# Swaps in a minibinder against enolase-phosphatase E1

Target, enolase-phosphatase E1 from Actinomycetes (possibly a single domain): MSRAPVRAVVLDIEGTTGSADHVHTVLFPYARERFAAWFAAHRGEPRWTRTLEDIRTTTGAPGLDEAGAVAALHAWTDADVKAAPLKALQGEIWAAGYADGSLHGHVYDDVPEALARWQAAGIERHIYSSGSAAAQRNWFAHSNHGDLTGLLDGYFDLTTAGPKREPDSYRTISRALAVPPGHTLFLSDVAAELDAAAGAGWQTLAVRRPDDPRGTAVDGHPVLGDLTALHLPTDPDHDPAPAAP

Starting minibinder, 68 residues: RRRRSSDDDLFFLSEEDQALMREFFRSVGALDENFSEDSLRALHRIFLAQYKTDDVTFDDFLAFYERR

Here is the predicted structure of the unmutated complex.
């Protein structure tokens, strides 16, 4: 293999490090099952009042009661409607679930060893996802493989880097990392994102997990089924970045 | 022969609208809960937005709910 040296790897989450379906098959049902209990547990608190009032405002129903609010949250969840009070309450419930160990971020079995291997080689490891950096940290801090945050150097999101299908977003990441684009590798399952990274001068590899219903090809990009055998060439003249905390 | 448009049959709900309302009421737990009128007005707005329909009035929605 004649790949250029890699100083930084940037990874997507859904479909790459973790299951593409995890949000819809685990996170959404988890919160849906807990909306009623959340209202019961926080009755009399300011956050109960704010949450109910936000739903009243969003639905245009100033007399909406707790049962109606729960029904509205269920309806929005089932239709994948991105209502602001729904997103806020989901985030609170998920954070509590992560904290008490009843909820985990999904990470494929090959990912922790790959991250550790790259860390030992002095390669920086960063996540780039449309989810907020806080949500990304929670996913990896409370993964099904335990706390993986010590294997990651940082997290990029739409606020810090921009949309994932725009080459300028990858140029922004390159400047933040102070790593030349030709020494940065992007791992993703989405051709348009890989195209954008390549357009910024990055190296790219597509990842398609065996259970992905889209099949095994990603147009215009070499494809890996897993990360087990992915060893990356390094530049022996470069001082590696410090390991993440 | 029936006269038809999206808003032309105030005496009957279409079978499609009835099926959508049954699915919706099941999903929000209407069999297990008695909703206030304010709650039903909120749910009606969500139903209309979700299914991109404007031919189910609140009175139709309420009548269907009452027969659930």
């Amino acid at each position: 293999m004649s790949r250029a040296p890699v100083r930084a790897v940037v990874l997507d989450i859904e479909g790459t490090t973790g299951s593409a379906d995890h949000v819809h098959t685990v996170l959404f049902p988890y919160a849906r099952e807990r909306f009623a209990a959340w209202f019961a547990a926080h009755r009399g608190e300011p956050r109960w009042t704010r949450t109910l009032e936000d739903i009243r405002t969003t639905t245009g129903a100033p007399g909406l009661d707790e049962a109606g609010a729960v029904a509205a949250l269920h309806a929005w969840t089932d239709a994948d409607v991105k209502a602001a009070p729904l997103k806020a309450l989901q985030g609170e419930i998920w954070a509590a679930g992560y904290a008490d160990g009843s909820l985990h971020g999904h990470v494929y079995d090959d990912v922790p060893e790959a991250l550790a291997r790259w860390q030992a080689a002095g390669i920086e490891r960063h996540i780039y996802s449309s989810g907020s950096a806080a949500a990304q940290r929670n996913w990896f801090a409370h993964s099904n493989h335990g706390d993986l945050t010590g294997l990651l150097d940082g997290y990029f999101d739409l606020t810090t880097a921009g949309p994932k299908r725009e080459p300028d977003s990858y140029r922004t990441i390159s400047r933040a990392l102070a790593v030349p684009p030709g020494h940065t590798l992007f791992l993703s399952d989405v051709a348009a994102e890989l195209d954008a990274a390549a357009g910024a001068g990055w190296q790219t590899l597509a990842v398609r997990r065996p259970d992905d219903p889209r099949g095994t090809a990603v147009d215009g990009h070499p494809v890996l089924g897993d990360l087990t055998a992915l060893h990356l060439p390094t530049d022996p003249d470069h001082d590696p970045a410090p390991a993440a905390p | 022969r029936r006269r038809r448009s999206s808003d032309d049959d105030l005496f009957f709900l279409s079978e499609e609208d009835q099926a959508l309302m049954r699915e919706f009421f099941r999903s929000v737990g209407a069999l297990d809960e008695n909703f206030s009128e304010d709650s039903l007005r909120a749910l009606h707005r969500i139903f209309l937005a979700q299914y991109k329909t404007d031919d189910v009035t609140f009175d139709d929605f309420l009548a269907f709910y009452e027969r659930r």

The site was an alanine-rich helical stretch of the target, from Ala67 to Ala79, together with Arg32, Thr59 and the loop from Gly60 to Asp65. The binder met it with two helices and the loop between them. Nothing was measured: the structures were computed, and each verdict on binding came from a score predicted for the interface.

Each round was built on and compared with the baseline, the best design up to that point.

## Round 1: R45T

R45T ranked worse than the starting design. Arg45, on the binder's second helix, had hydrogen-bonded to the backbone of target Thr59 and Gly60. Threonine was probably too short to reach it, and the variant could not be placed reliably on the target.

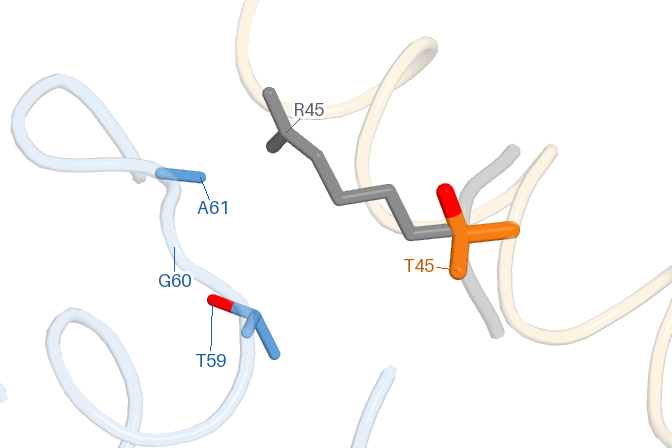
R45T beside target Thr59, Gly60 and Ala61, with the old side chain gray, the new one orange and the target's residues blue. Here and below, any dashes link polar atoms that lie close in one sampled model; some don't hold up in repeat predictions, and the text doesn't count them.

## Round 2: D38Y

D38Y was predicted to be very harmful. Asp38, early in the second helix, had rested against target Gly63 and hydrogen-bonded to its backbone. With tyrosine the docking became uncertain, perhaps because the ring found no room so near the target's loop.

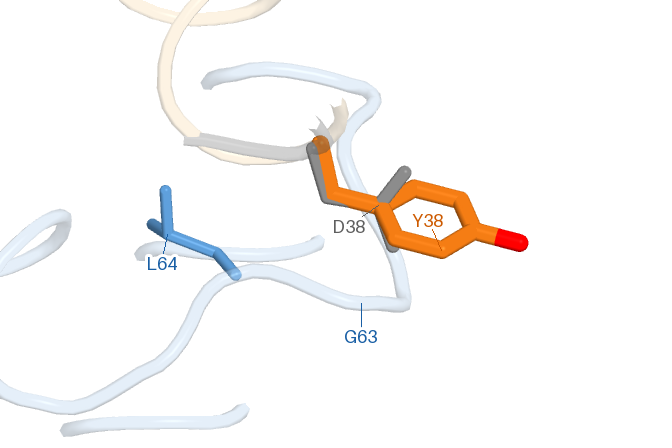
D38Y with target Gly63 and Leu64.

## Round 3: S39I/R45L/I46T

S39I/R45L/I46T was far inferior by the score, and no dependable complex emerged. The hydrocarbon side chains at 39 and 45 could not repeat the hydrogen bonds from Ser39 to target Asp65 and from Arg45 to the target backbone. Threonine also offered less nonpolar surface than Ile46 had laid against target Ala72 and Trp76. Any of these losses could have mattered.

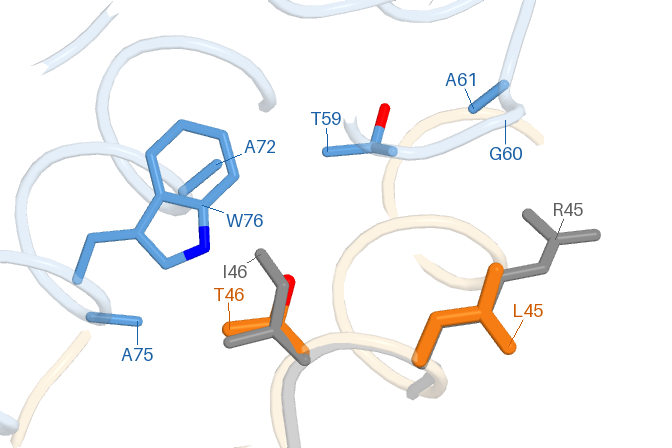
I46T and R45L overlaid on the earlier design's pose, near target Thr59, Gly60, Ala72 and Trp76.

## Round 4: S27Q/D38S/L43S

Predicted binding fell sharply with S27Q/D38S/L43S. Ser27, in the first helix, had made a backbone hydrogen bond to target Arg32, while Asp38 touched target Gly63 and Leu43 covered target Ala71. The new arrangement was unresolved. Trading a hydrophobic leucine for serine was one plausible cause, though it was not isolated.

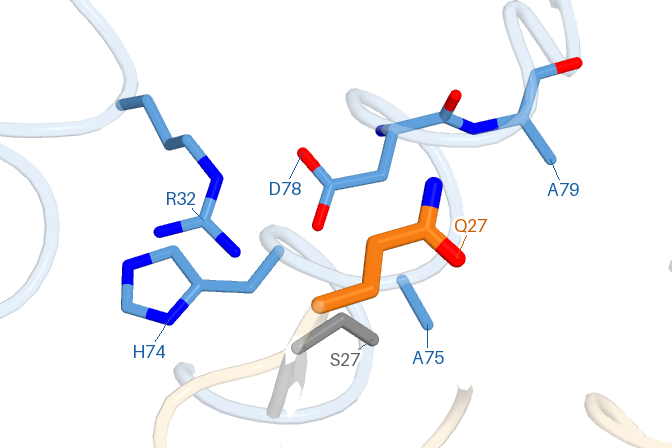
S27Q superimposed on the earlier design's pose, with target Arg32, His74 and Asp78.

## Round 5: V28T/F35Y/A42L

V28T/F35Y/A42L ranked far worse and gave no trustworthy pose. Binder Val28 had lain against target Ala71 and Ala75, the loop residue Phe35 against target Ala67 and Ala71, and Ala42 against target Thr59. Two swaps brought hydroxyls to a nonpolar patch and the third added bulk, so both polarity and crowding were possible explanations.

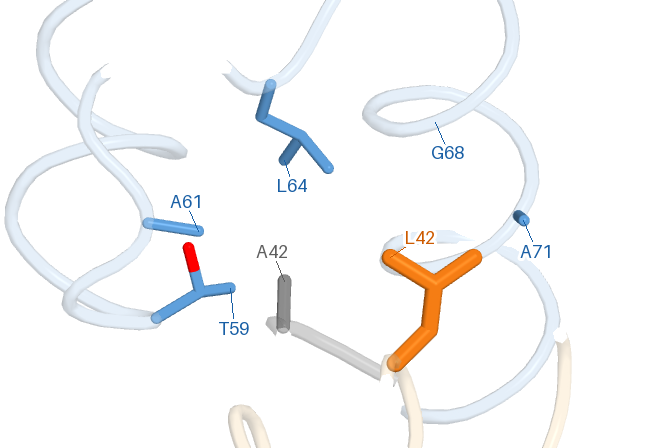
A42L among target Thr59, Ala61, Leu64 and Ala71.

## Round 6: D38E/L43V

With D38E/L43V, predicted binding was greatly reduced. Glutamate lengthened the acid that had bonded to target Gly63, and valine shortened the side chain over target Ala71. The model could not settle on a placement, suggesting that similar chemistry did not make up for altered shape at one or both positions.

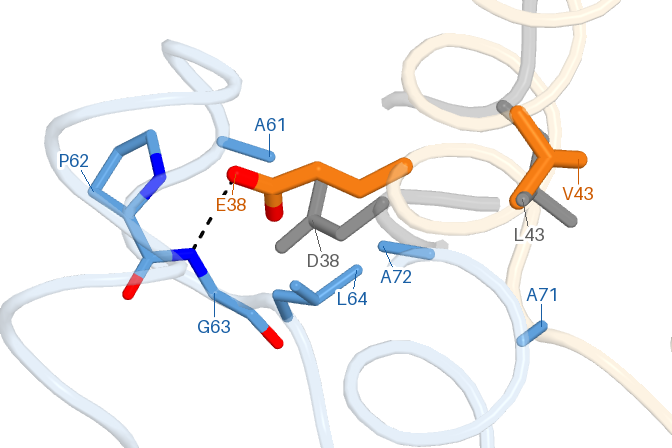
D38E and L43V near target Gly63, Leu64, Ala71 and Ala72.

## Round 7: S39E/I46W

S39E/I46W scored as much inferior, leaving the binding geometry in doubt. Glutamate put a negative charge where Ser39 had bonded to target Asp65. Tryptophan may have overfilled the space that Ile46 occupied beside target Ala72 and Trp76, but the two effects could not be separated.

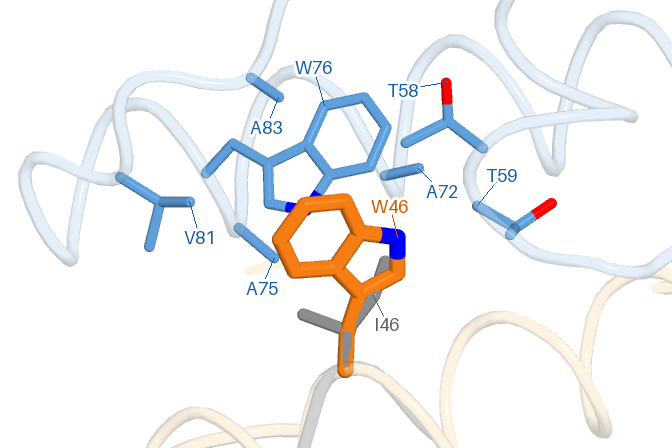
I46W laid onto the earlier design's pose, near target Thr59, Ala72, Ala75 and Trp76.

## Round 8: A42E

A42E alone was predicted to do great harm. The methyl group of binder Ala42 had sat against target Thr59. A longer, charged side chain probably fitted poorly where the second helix came this close, and no convincing complex was found.

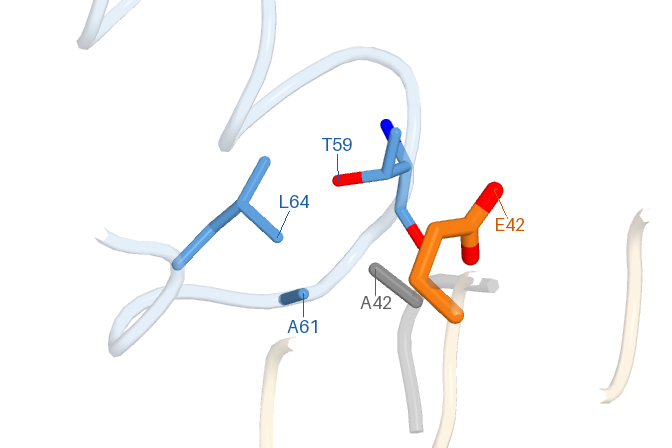
A42E facing target Thr59, Ala61 and Leu64.

## Round 9: E33L/L43V/I46M

E33L/L43V/I46M ranked well below the baseline, with an unreliable pose. Glu33, in the binder's loop, had touched target Ala67. The other swaps kept positions 43 and 46 hydrophobic but changed their branching, which may have spoiled the fit to target Ala71, Ala72 and Trp76.

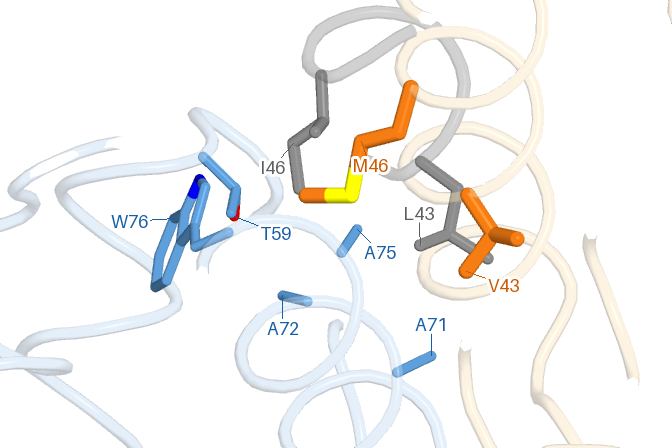
I46M and L43V with target Ala71, Ala72, Ala75 and Trp76.

## Round 10: A42I/L43P

A42I/L43P was strongly harmful in the prediction. These second-helix neighbours had contacted target Thr59 and Ala71, respectively, and their replacements could not be located with confidence. Isoleucine may have crowded the target, while proline, lacking a backbone NH, may have disrupted the helix itself.

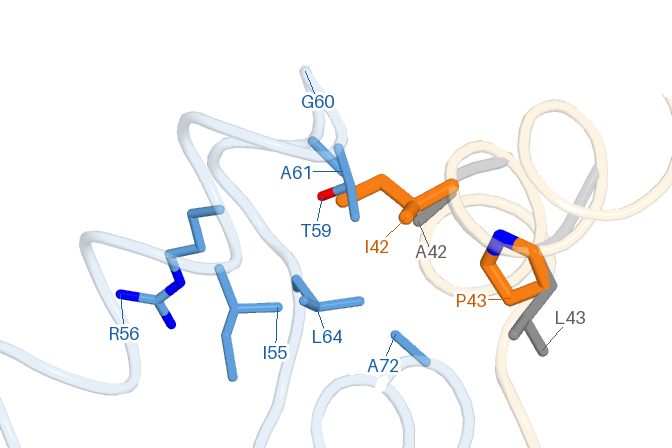
A42I and L43P overlaid on the earlier design's pose, near target Thr59, Leu64 and Ala72.

## Round 11: A42Q/R45H/Q50L

Predicted binding dropped steeply for A42Q/R45H/Q50L, and the docking was ambiguous. Glutamine enlarged the residue facing target Thr59, and histidine lacked arginine's reach toward the backbone of target Thr59 and Gly60. Leucine might have suited target Ala79, which Gln50 had touched, but its own effect was hidden.

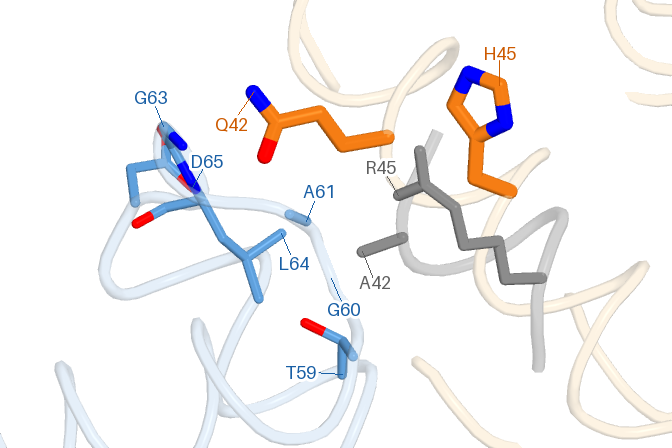
A42Q and R45H beside target Thr59, Gly60, Ala61 and Leu64.

## Round 12: E37D/D38A

E37D/D38A ranked better and became the baseline. Position 37 made no lasting target contact with either acid. Ala38 still rested against target Gly63 but gave up the hydrogen bond, and binder Ala42 lost its contact with target Thr59. The contacts did not explain the gain, and neither swap could be credited alone. The bond from Asp38 had evidently been dispensable here.

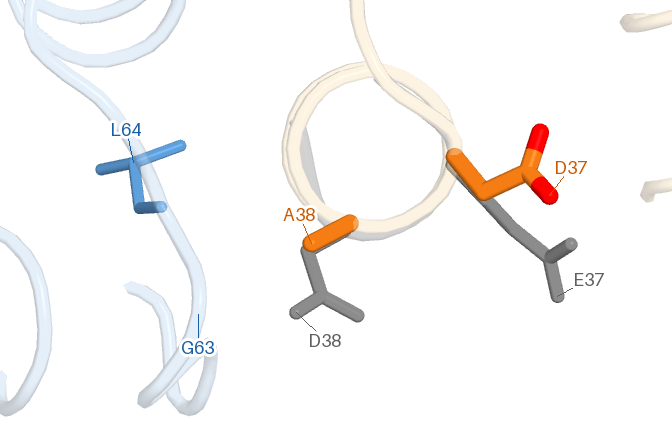
D38A and E37D with target Gly63 and Leu64.

## Round 13: S39R/R45K

S39R/R45K was far inferior to the new baseline by the score, and its position on the target was uncertain. Arginine at 39 could in principle have paired with target Asp65, but may have been too large for the place serine had held. Lysine kept the charge of Arg45 without the guanidinium group, which can donate hydrogen bonds to neighbouring carbonyls such as those of target Thr59 and Gly60.

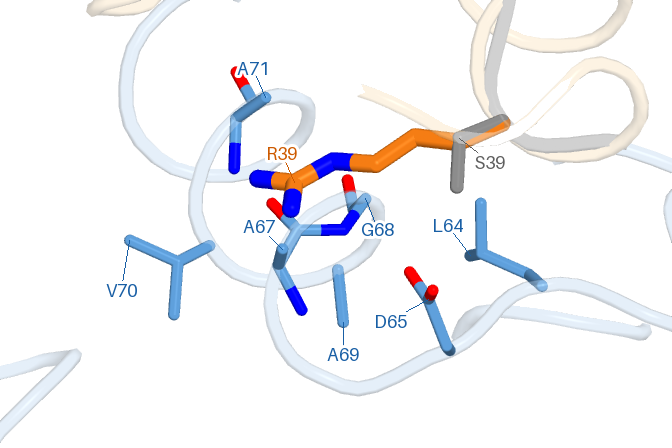
S39R superimposed on the earlier design's pose, near target Leu64, Asp65, Ala67 and Gly68.

## Round 14: E33T

E33T was predicted to be helpful and was carried forward. Glu33 had leaned on target Ala67, whereas Thr33 only grazed it, so added contact was not the reason. Threonine may have suited the shape of the binder's loop, or shedding a charge near target Asp65 may have helped.

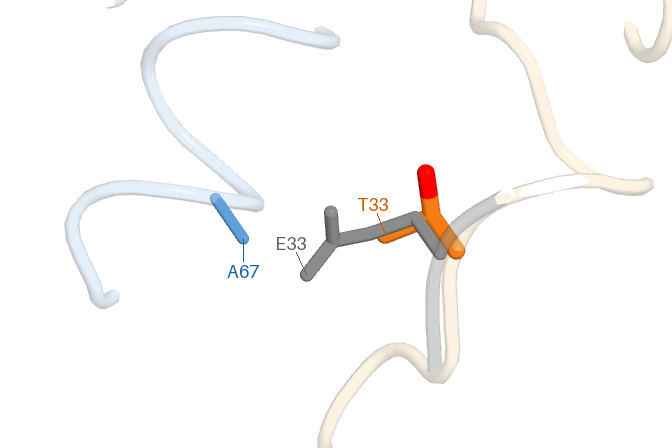
E33T next to target Ala67.

## Round 15: S27Q/R45T

S27Q/R45T ranked much worse, without a credible pose. In this baseline, Ser27 touched and hydrogen-bonded to target Asp78, besides its backbone bond to target Arg32. Glutamine may have been too long for that arrangement. Threonine at 45, already unfavorable alone, again removed the arginine that reached the target backbone.

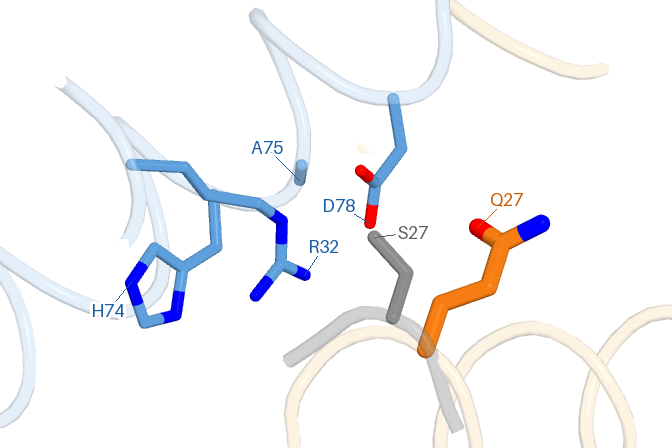
S27Q with target Arg32, His74, Ala75 and Asp78.

## Round 16: F35Y/A38H

F35Y/A38H reduced predicted binding by a wide margin. Binder Phe35 had covered target Ala67, Gly68 and Ala71, a surface offering no polar side chain to partner a hydroxyl. Histidine put a ring where Ala38 met target Gly63. Either could have caused the poorly defined docking that followed.

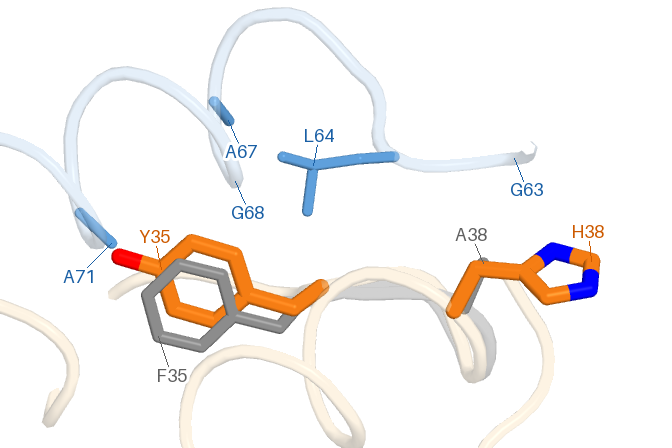
F35Y and A38H near target Gly63, Ala67, Gly68 and Ala71.

## Round 17: F35M/A38I

The score put F35M/A38I far below the baseline, and no firm placement was obtained. Flexible methionine may have covered target Ala67, Gly68 and Ala71 less well than a flat ring. Isoleucine added branched bulk opposite target Gly63, where tyrosine had already fared badly.

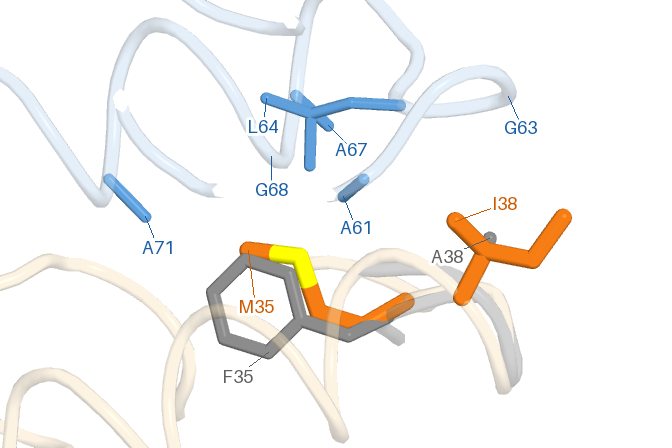
F35M and A38I with target Gly63, Leu64, Ala67, Gly68 and Ala71.

## Round 18: S39D/A49Q/Q50I

S39D/A49Q/Q50I was superior by the score and was kept. Ser39 had hydrogen-bonded to target Asp65. Asp39 bonded to that residue's backbone and nestled against target Leu64 and Gly68, although it brought two negative charges close together.

Binder Ala49 had made no steady contact, and Gln49 only brushed target Trp76 and Val81. Gln50 had touched target Ala79 and Val81, whereas Ile50 lay against Ala75 and Ala79, a good chemical match for their methyl groups. Binder Ala42 also regained target Thr59. The gain could not be assigned to any single swap.

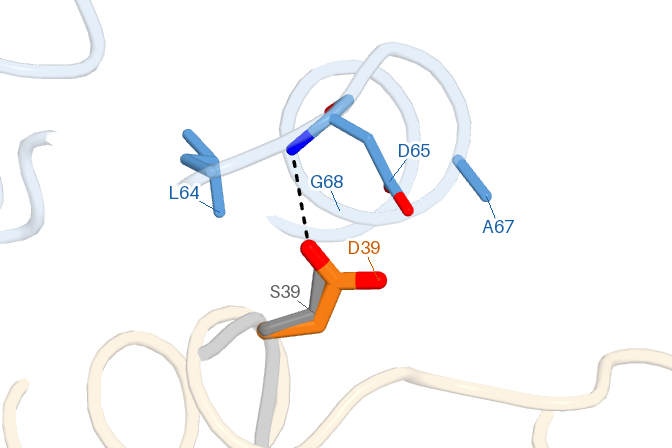
S39D among target Leu64, Asp65, Ala67 and Gly68.

## The resulting design

The best design carried E33T/E37D/D38A/S39D/A49Q/Q50I. It ranked far better than the start, and its interface was predicted with confidence.

Final sequence: RRRRSSDDDLFFLSEEDQALMREFFRSVGALDTNFSDADLRALHRIFLQIYKTDDVTFDDFLAFYERR

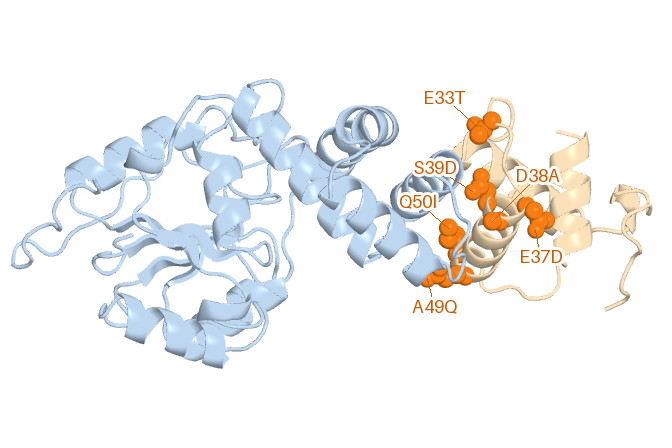
The whole final complex, with the target pale blue, the binder pale orange and the side chains that differ from the start as orange spheres.

## What this target wants

The predictions favor a hydrophobic binder face over the target's alanine-rich helix. Phe24, Val28, Phe35, Leu43, Ile46 and Ile50 supplied it, covering target residues from Ala67 to Ala79. Every variant that changed 28, 35, 43 or 46 ranked far worse, though always with other swaps present. Phe24 was never varied.

Around that face, they favor Arg45 for reaching the backbone of target Thr59 and Gly60, and Ser27 beside target Arg32 and Asp78. Compact residues appear to suit the target's loop region: alanine at binder positions 38 and 42, and serine or aspartate at 39. Threonine was preferred to glutamate at 33, despite making less contact.

The predictions argue against bulky side chains at 38 and 42 and against shortening Arg45. More tentatively, they discourage long or bulky residues at 39, proline in the second helix, and polar or reshaped side chains in the hydrophobic core of the interface.